The ribosomal silencing factor RsfS from Bacteroidota posed a problem of mixed chemistry: at the site considered here, aromatic and aliphatic side chains lay among acidic and polar ones, so a nanobody had to cover nonpolar surface without burying charges unpartnered. All structures and binding outcomes described here were computed, and none was measured.

The target sequence was: MTKQVIPSTAKLRTIIVEALLDKKGCEVITLDLKKLNERPTDYFIIAHGESTTQVKALADNVEKEAVENGMKPLHVEGVKNSEWIIMDFADVMVHIFHREKRDFYQLEELWNDAKVAEHSDKPKKVKK

The starting nanobody, numbered sequentially along its chain, was: QVQLVETGGGLVQAGGSLRLSCAASGNISRLYIMGWFRQAPGKQRELVAAISSAGNTNYADSVKGRFTISRDNTKGSVYLQMNSLKPEDTAVYYCAALSYLLGESERSYWGRGTQVTVSS

Backbone model:
Amino acid sequence: MTKQVIPSTAKLRTIIVEALLDKKGCEVITLDLKKLNERPTDYFIIAHGESTTQVKALADNVEKEAVENGMKPLHVEGVKNSEWIIMDFADVMVHIFHREKRDFYQLEELWNDAKVAEHSDKPKKVKK
Amino acid sequence: QVQLVETGGGLVQAGGSLRLSCAASGNISRLYIMGWFRQAPGKQRELVAAISSAGNTNYADSVKGRFTISRDNTKGSVYLQMNSLKPEDTAVYYCAALSYLLGESERSYWGRGTQVTVSS
């Protein structure tokens, strides 16, 4: 009988969301894709920055915080232009857009039927 | 690399219908999102409709209830049924595919477009 400890995807998602909020990532959301037949991963985390400089800073902080917790990204794309950076953490894929590109593609609207968690960058009510 | 070819554009009277088709060729296995964008003269390109490989859809507000997007994952084809057409729908319609590709030289692929003209 084999007992296996699997690192928590929930812990990884929390680390990523907090890293995005720490650098003032805008409209941070998580999409749960696990019910989809053909999915690229289990979760998307989506945020934007108001400039390409902020987009790069968001990605850098996500990578830094994930690595400090033993969770290296498998792949990072889009850093050159920093208009849409994708960070692949296997079970989680992070999409960091420049505001204009987020509005152009409307990625999160495509996943309307997925479970959505909003991690507001504005004050929110305490929940139990 | 993926190539996209649109067909089905043309001239139609207001209130009429058109069906646009887009065929993808090349490495289509990772085309997770396909869709249609349009650009009218003097305007910026805008999203019309998108569909995921799982069948989730998104429509621009201006076309909801009139346009329907669908896709065939095995052929890499995407379709746009356009009903109740208005002169404001006049534009060049572009097929697009958004792909998650390692090495990311291209995250989006675009067709050359097909003209749709709606006369009053």

The first candidate carried Y32D/S105P. Binder Tyr32 in CDR1 had rested on target Pro40, while Ser105 in CDR3 had no stable partner. The pair was predicted to strengthen binding and was kept. Neither new residue made a steady contact, but binder Tyr100 reached target Leu107, and binder Ser108 hydrogen-bonded to target Tyr105. Proline may have helped by restraining the loop.

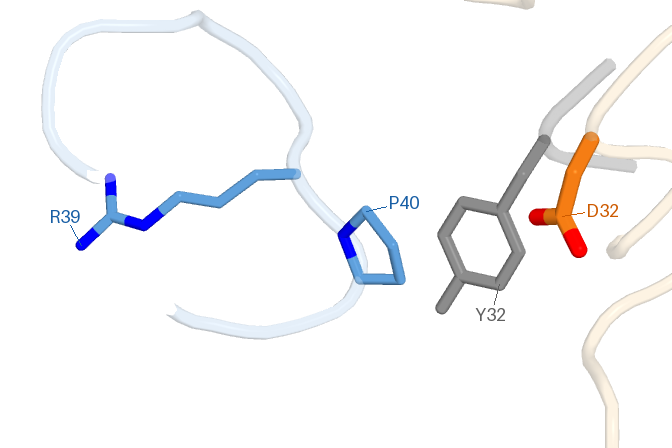
Y32D is shown near target Arg39 and Pro40, with the old side chain gray, the new one orange and target residues blue. The close-ups each come from a single predicted structure, whose polar contacts are dashed; only those that persist from model to model count as bonds in the text.

R30T/Y100F/R107F was added to that design. Binder Arg30 had no steady contact, Tyr100 lay against target Pro40, Phe44, Met93, His95 and Leu107, and binder Arg107 touched target Trp84 and Ile86 and formed a salt bridge with Glu77. Predicted affinity was much higher, and this became the best design so far. In a shifted pose, Phe100 additionally reached target Trp84, Ile86 and Trp111, and Phe107 met target Tyr105. Losing the hydroxyl plausibly suited a largely nonpolar pocket, although no replacement was isolated.

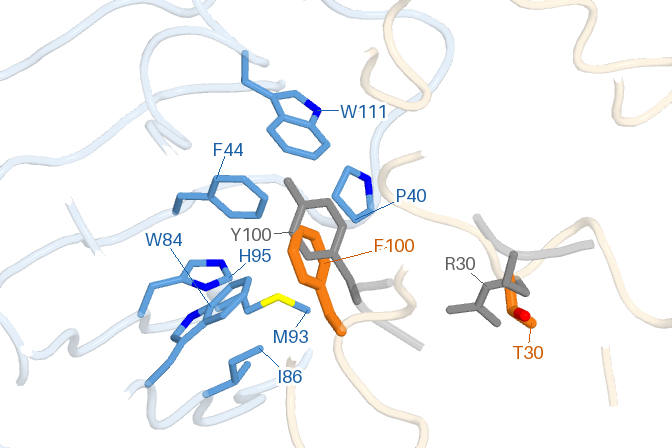
Y100F and R30T are shown with target residues including Phe44, Trp84 and Trp111.

In I33T/S52N/L98F, binder Ile33 and Ser52 had both touched target Leu110 and Trp111, and binder Leu98 had touched target Trp84 and Tyr105. The candidate was predicted to destabilize the complex greatly. Thr33 lost Trp111, and Asn52 held Leu110 only by a backbone hydrogen bond, whereas Phe98 kept both partners. Poorer nonpolar coverage was a likely cause.

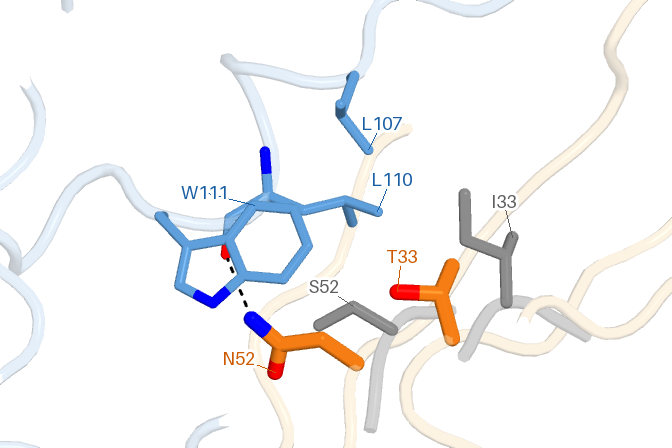
S52N and I33T appear beside target Leu107, Leu110 and Trp111.

D32Y/N56M altered Asp32, which grazed target Pro40 and Trp111, and Asn56 in CDR2, which hydrogen-bonded to target Asp113 and the Leu110 backbone. Predicted affinity was far lower. No reliable pose emerged, so the cause remained uncertain, although a methionine side chain could not have reproduced those bonds.

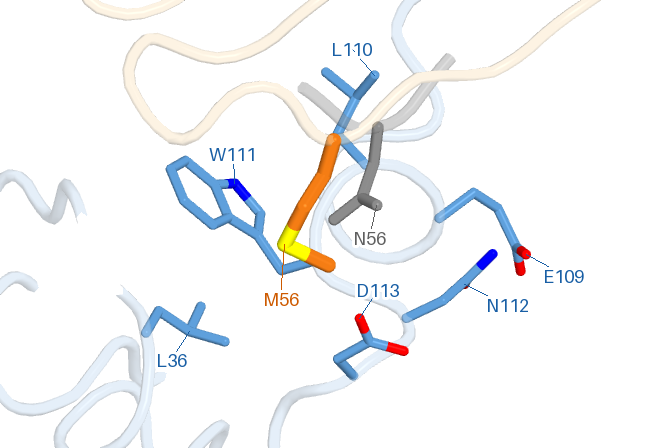
N56M is shown with target residues including Leu110 and Asp113.

D32N/F107G changed the same peripheral aspartate along with Phe107, which leaned on target Tyr105. It was predicted to weaken binding sharply, and the nanobody could not be placed with confidence. Glycine may have both removed an aromatic contact and loosened CDR3.

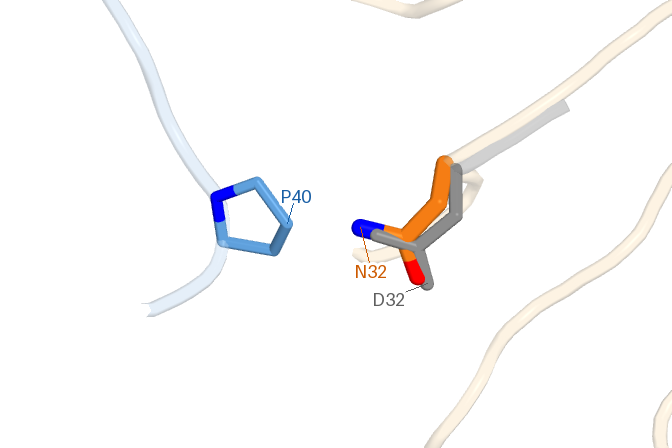
D32N appears next to target Pro40.

Before S53T/P105I, binder Ser53 only brushed target Glu38 and Trp111, while Pro105 had come to lie on target Glu77, Gly78, Trp84 and Ile86. Predicted affinity was much lower. Ile105 kept those partners, but neighbouring Glu104 lost its hydrogen bond to target Asn81, suggesting that proline contributed loop shape as well as surface.

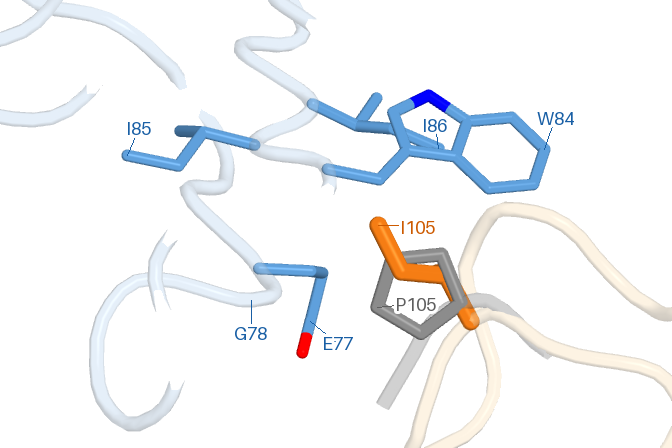
P105I is shown against target Glu77, Gly78, Trp84, Ile85 and Ile86.

L98M/P105S replaced that proline and the leucine spanning target Trp84 and Tyr105. The complex was predicted to be strongly destabilized. Met98 lost Tyr105, and Ser105 bonded to the Trp84 backbone but left target Glu77 and Gly78. The bond to target Asn81 again disappeared, consistent with a structural role for proline.

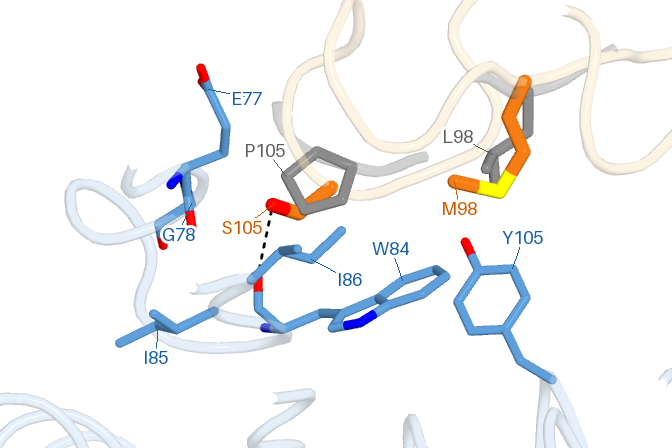
P105S and L98M appear with target residues including Trp84, Ile86 and Tyr105.

I33V/I51L involved two binder isoleucines, the former against target Leu110 and Trp111, the latter scarcely reaching Leu110. These replacements were predicted to weaken binding greatly. Val33 lost Trp111, and binder Ser52 lost its hold on Leu110. Valine, like threonine, was probably too short at position 33.

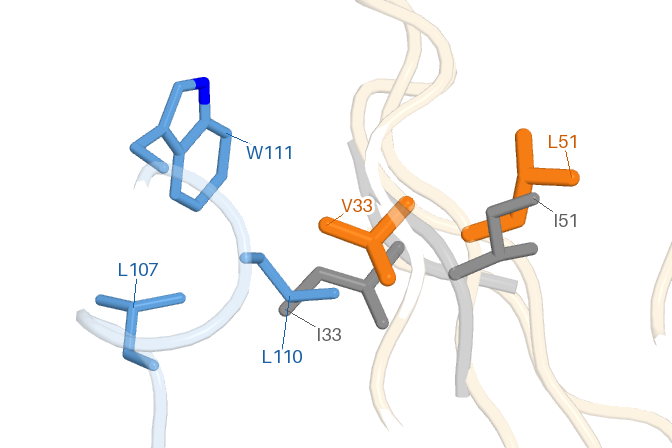
I33V and I51L are shown near target Leu107, Leu110 and Trp111.

In N56F/L98E/G103N, the original residues had respectively bonded to target Leu110 and Asp113, covered Trp84 and Tyr105, and skimmed Glu77. Predicted affinity was far lower, with no dependable pose. Lost hydrogen bonds and a carboxylate facing aromatic rings were both possible explanations.

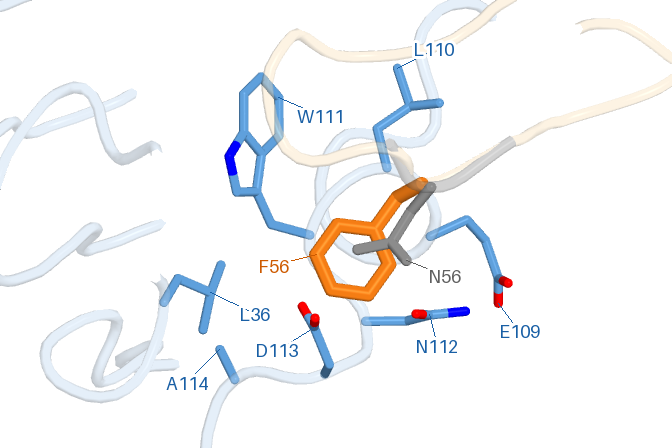
N56F is laid onto the earlier design's pose, near target residues including Leu110 and Asp113.

T57P/L102G changed Thr57 in CDR2, marginally in contact with target Glu109 and Leu110, and Leu102 in CDR3, by then without a steady partner. The pair was predicted to stabilize the complex and was carried forward. Pro57 only grazed Leu110 and Gly102 made no lasting contact, so the contacts did not explain the gain.

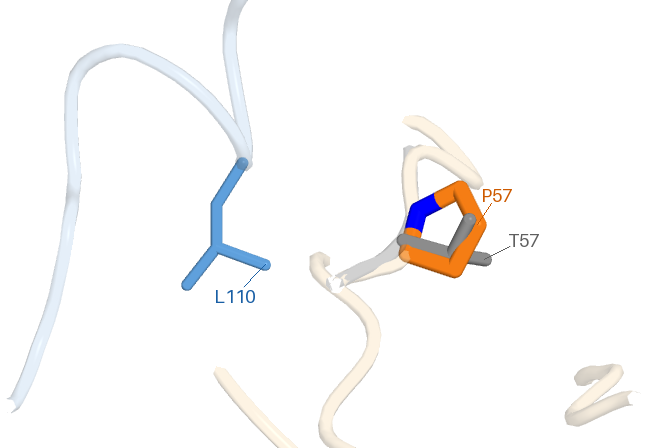
T57P appears beside target Leu110.

S53K/F100M was made on this new background, where Ser53 lay at the edge of target Glu38 and Trp111 and Phe100 filled the nonpolar pocket. Predicted affinity was lower. Lys53 remained peripheral, while Met100 lost target His95 and Leu107, perhaps because a flexible chain filled the pocket less completely than a ring.

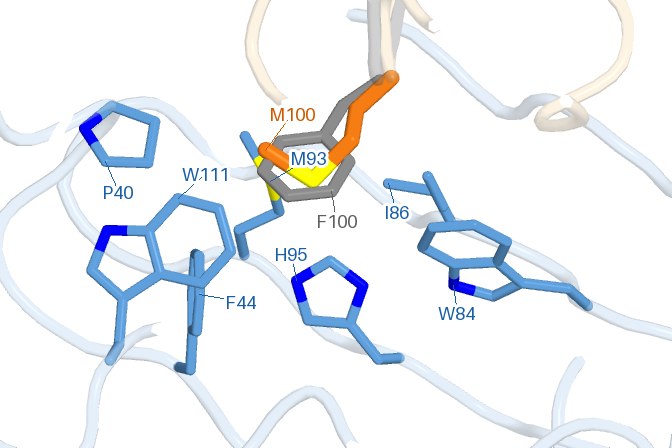
F100M is shown among target residues including Phe44, Met93 and His95.

S52W/L101Y replaced the serine bonded to the backbone of target Leu110 and a leucine resting on target Asp88 and Met93. It was predicted to weaken binding severely. Tyr101 bonded to Asp88 and reached target His75 and Glu77 but left Met93. Trp52 touched target Phe44 and Trp111 without the backbone bond, and binder Asn56 lost target Asp113, suggesting that the added bulk displaced CDR2.

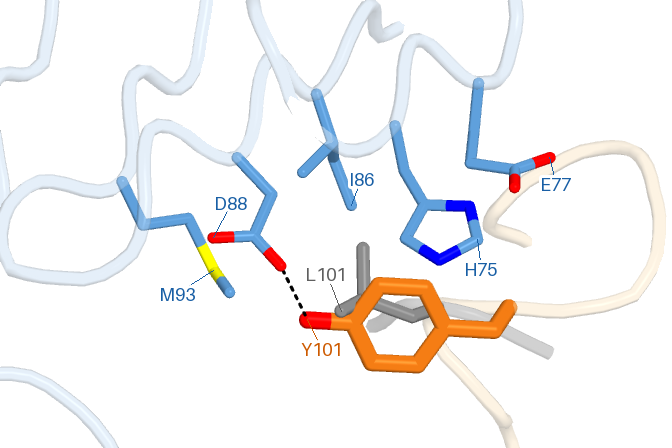
L101Y appears with target His75, Glu77, Ile86, Asp88 and Met93.

T30S/F100L/E104G altered the unengaged Thr30, the pocket residue Phe100, and Glu104, which bonded to target Asn81. Predicted affinity was much lower than for the best design so far. Ser30 stayed unengaged, Leu100 lost target Leu107 and Trp111, and Gly104 lost Asn81. Either loss could have contributed.

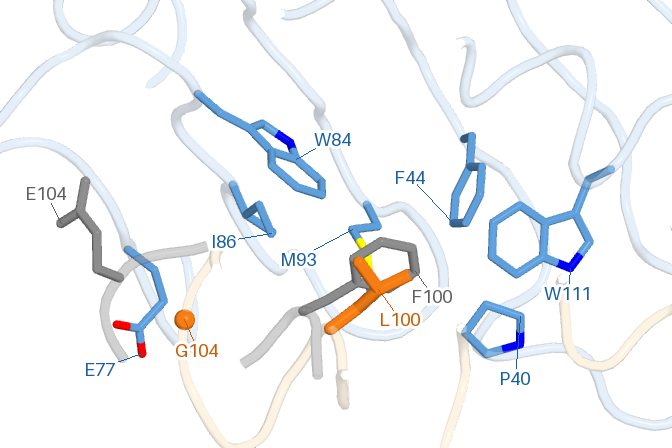
F100L and E104G are shown with target residues including Phe44, Glu77 and Trp111.

F100L/G103S/P105A combined the same pocket replacement with changes to Gly103, barely reaching target Glu77, and Pro105, seated on target Glu77, Gly78, Trp84 and Ile86. The combination was predicted to destabilize the complex greatly. Leu100 missed target Ile86 and Leu107, and Ala105 kept only Trp84 and Ile86. New hydrogen bonds from the CDR3 backbone to Glu77 apparently did not offset the reduced packing.

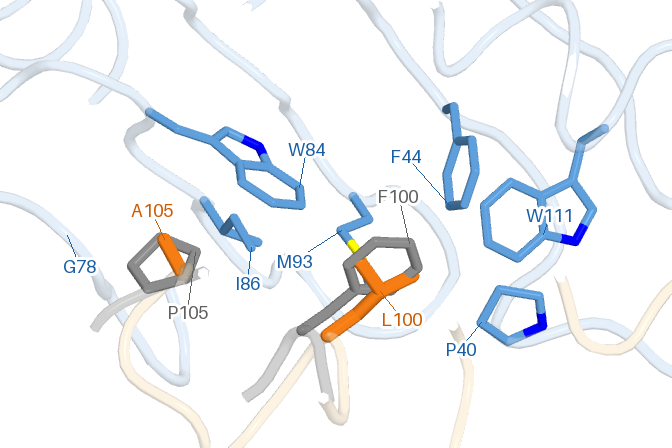
F100L and P105A appear among target residues including Gly78, Trp84 and Ile86.

With I33L/L101Q, the residues replaced had covered target Leu110 and Trp111, and target Asp88 and Met93, respectively. Binding was predicted to weaken sharply. Leu33 retained both partners, whereas Gln101 lost both and merely brushed target Glu77. This pointed to position 101, although altered branching at 33 could also have mattered.

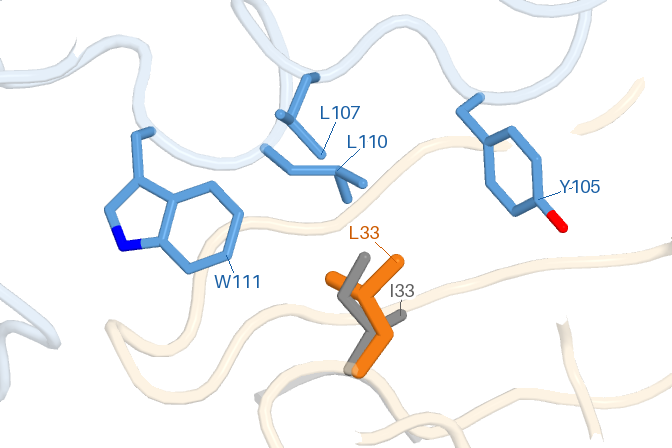
I33L is shown beside target Tyr105, Leu107, Leu110 and Trp111.

P57M/E104L exchanged the proline at the fringe of target Leu110 and the glutamate bonded to target Asn81. Predicted affinity was lower. Met57 remained marginal, and Leu104 only grazed target Glu77, making the lost hydrogen bond a plausible cause.

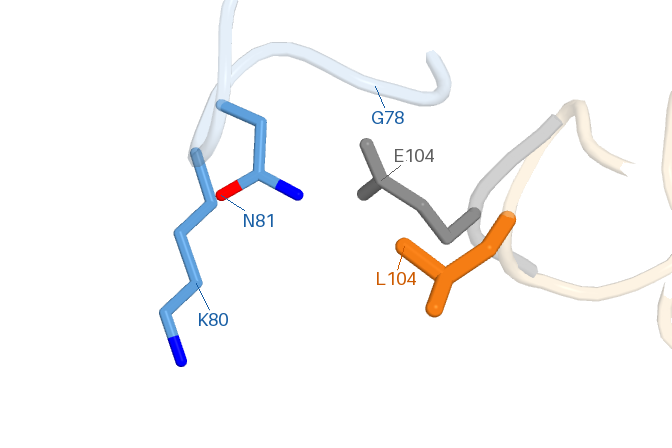
E104L appears near target Gly78, Lys80 and Asn81.

The best design overall was therefore the candidate that added T57P/L102G. It carried R30T/Y32D/T57P/Y100F/L102G/S105P/R107F, and its predicted affinity was far higher than that of the starting nanobody.

Its sequence was: QVQLVETGGGLVQAGGSLRLSCAASGNISTLDIMGWFRQAPGKQRELVAAISSAGNPNYADSVKGRFTISRDNTKGSVYLQMNSLKPEDTAVYYCAALSFLGGEPEFSYWGRGTQVTVSS

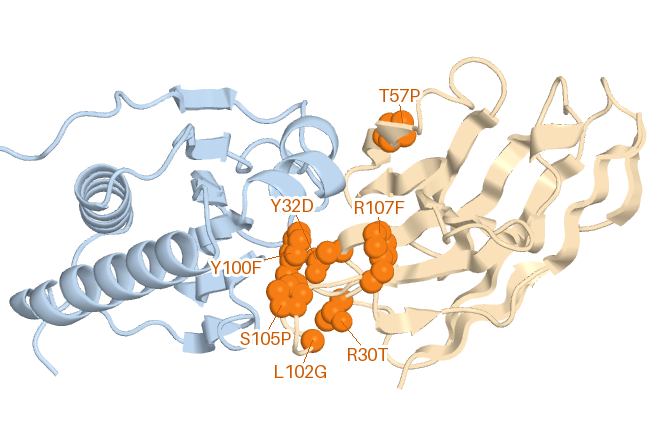
The final complex is shown with the target pale blue, the binder pale orange and side chains differing from the start as orange spheres.

Taken together, the predictions favored a binder centred on phenylalanine at position 100, in the target pocket lined by Phe44, Trp84, Met93 and Trp111. Around it they favored nonpolar side chains: Ile33 on target Leu110 and Trp111, Leu98 and Phe107 on target Tyr105, Leu101 on target Met93, Pro105 on target Trp84 and Ile86, and framework Phe37 and Leu47 on target Phe104. The polar rim was met by hydrogen bonds from binder Ser52 and Asn56 to the target's Leu110 backbone, and from binder Asn56, Asn58 and Glu104 to target Asp113, Gln106 and Asn81, respectively. Because replacements always came in groups, individual preferences remained inferences, but the predictions disfavored aliphatic residues at 100, shorter ones at 33, bulk at 52, polar groups at 101, loss of proline at 105, and side chains unable to maintain the hydrogen bonds at 56 and 104.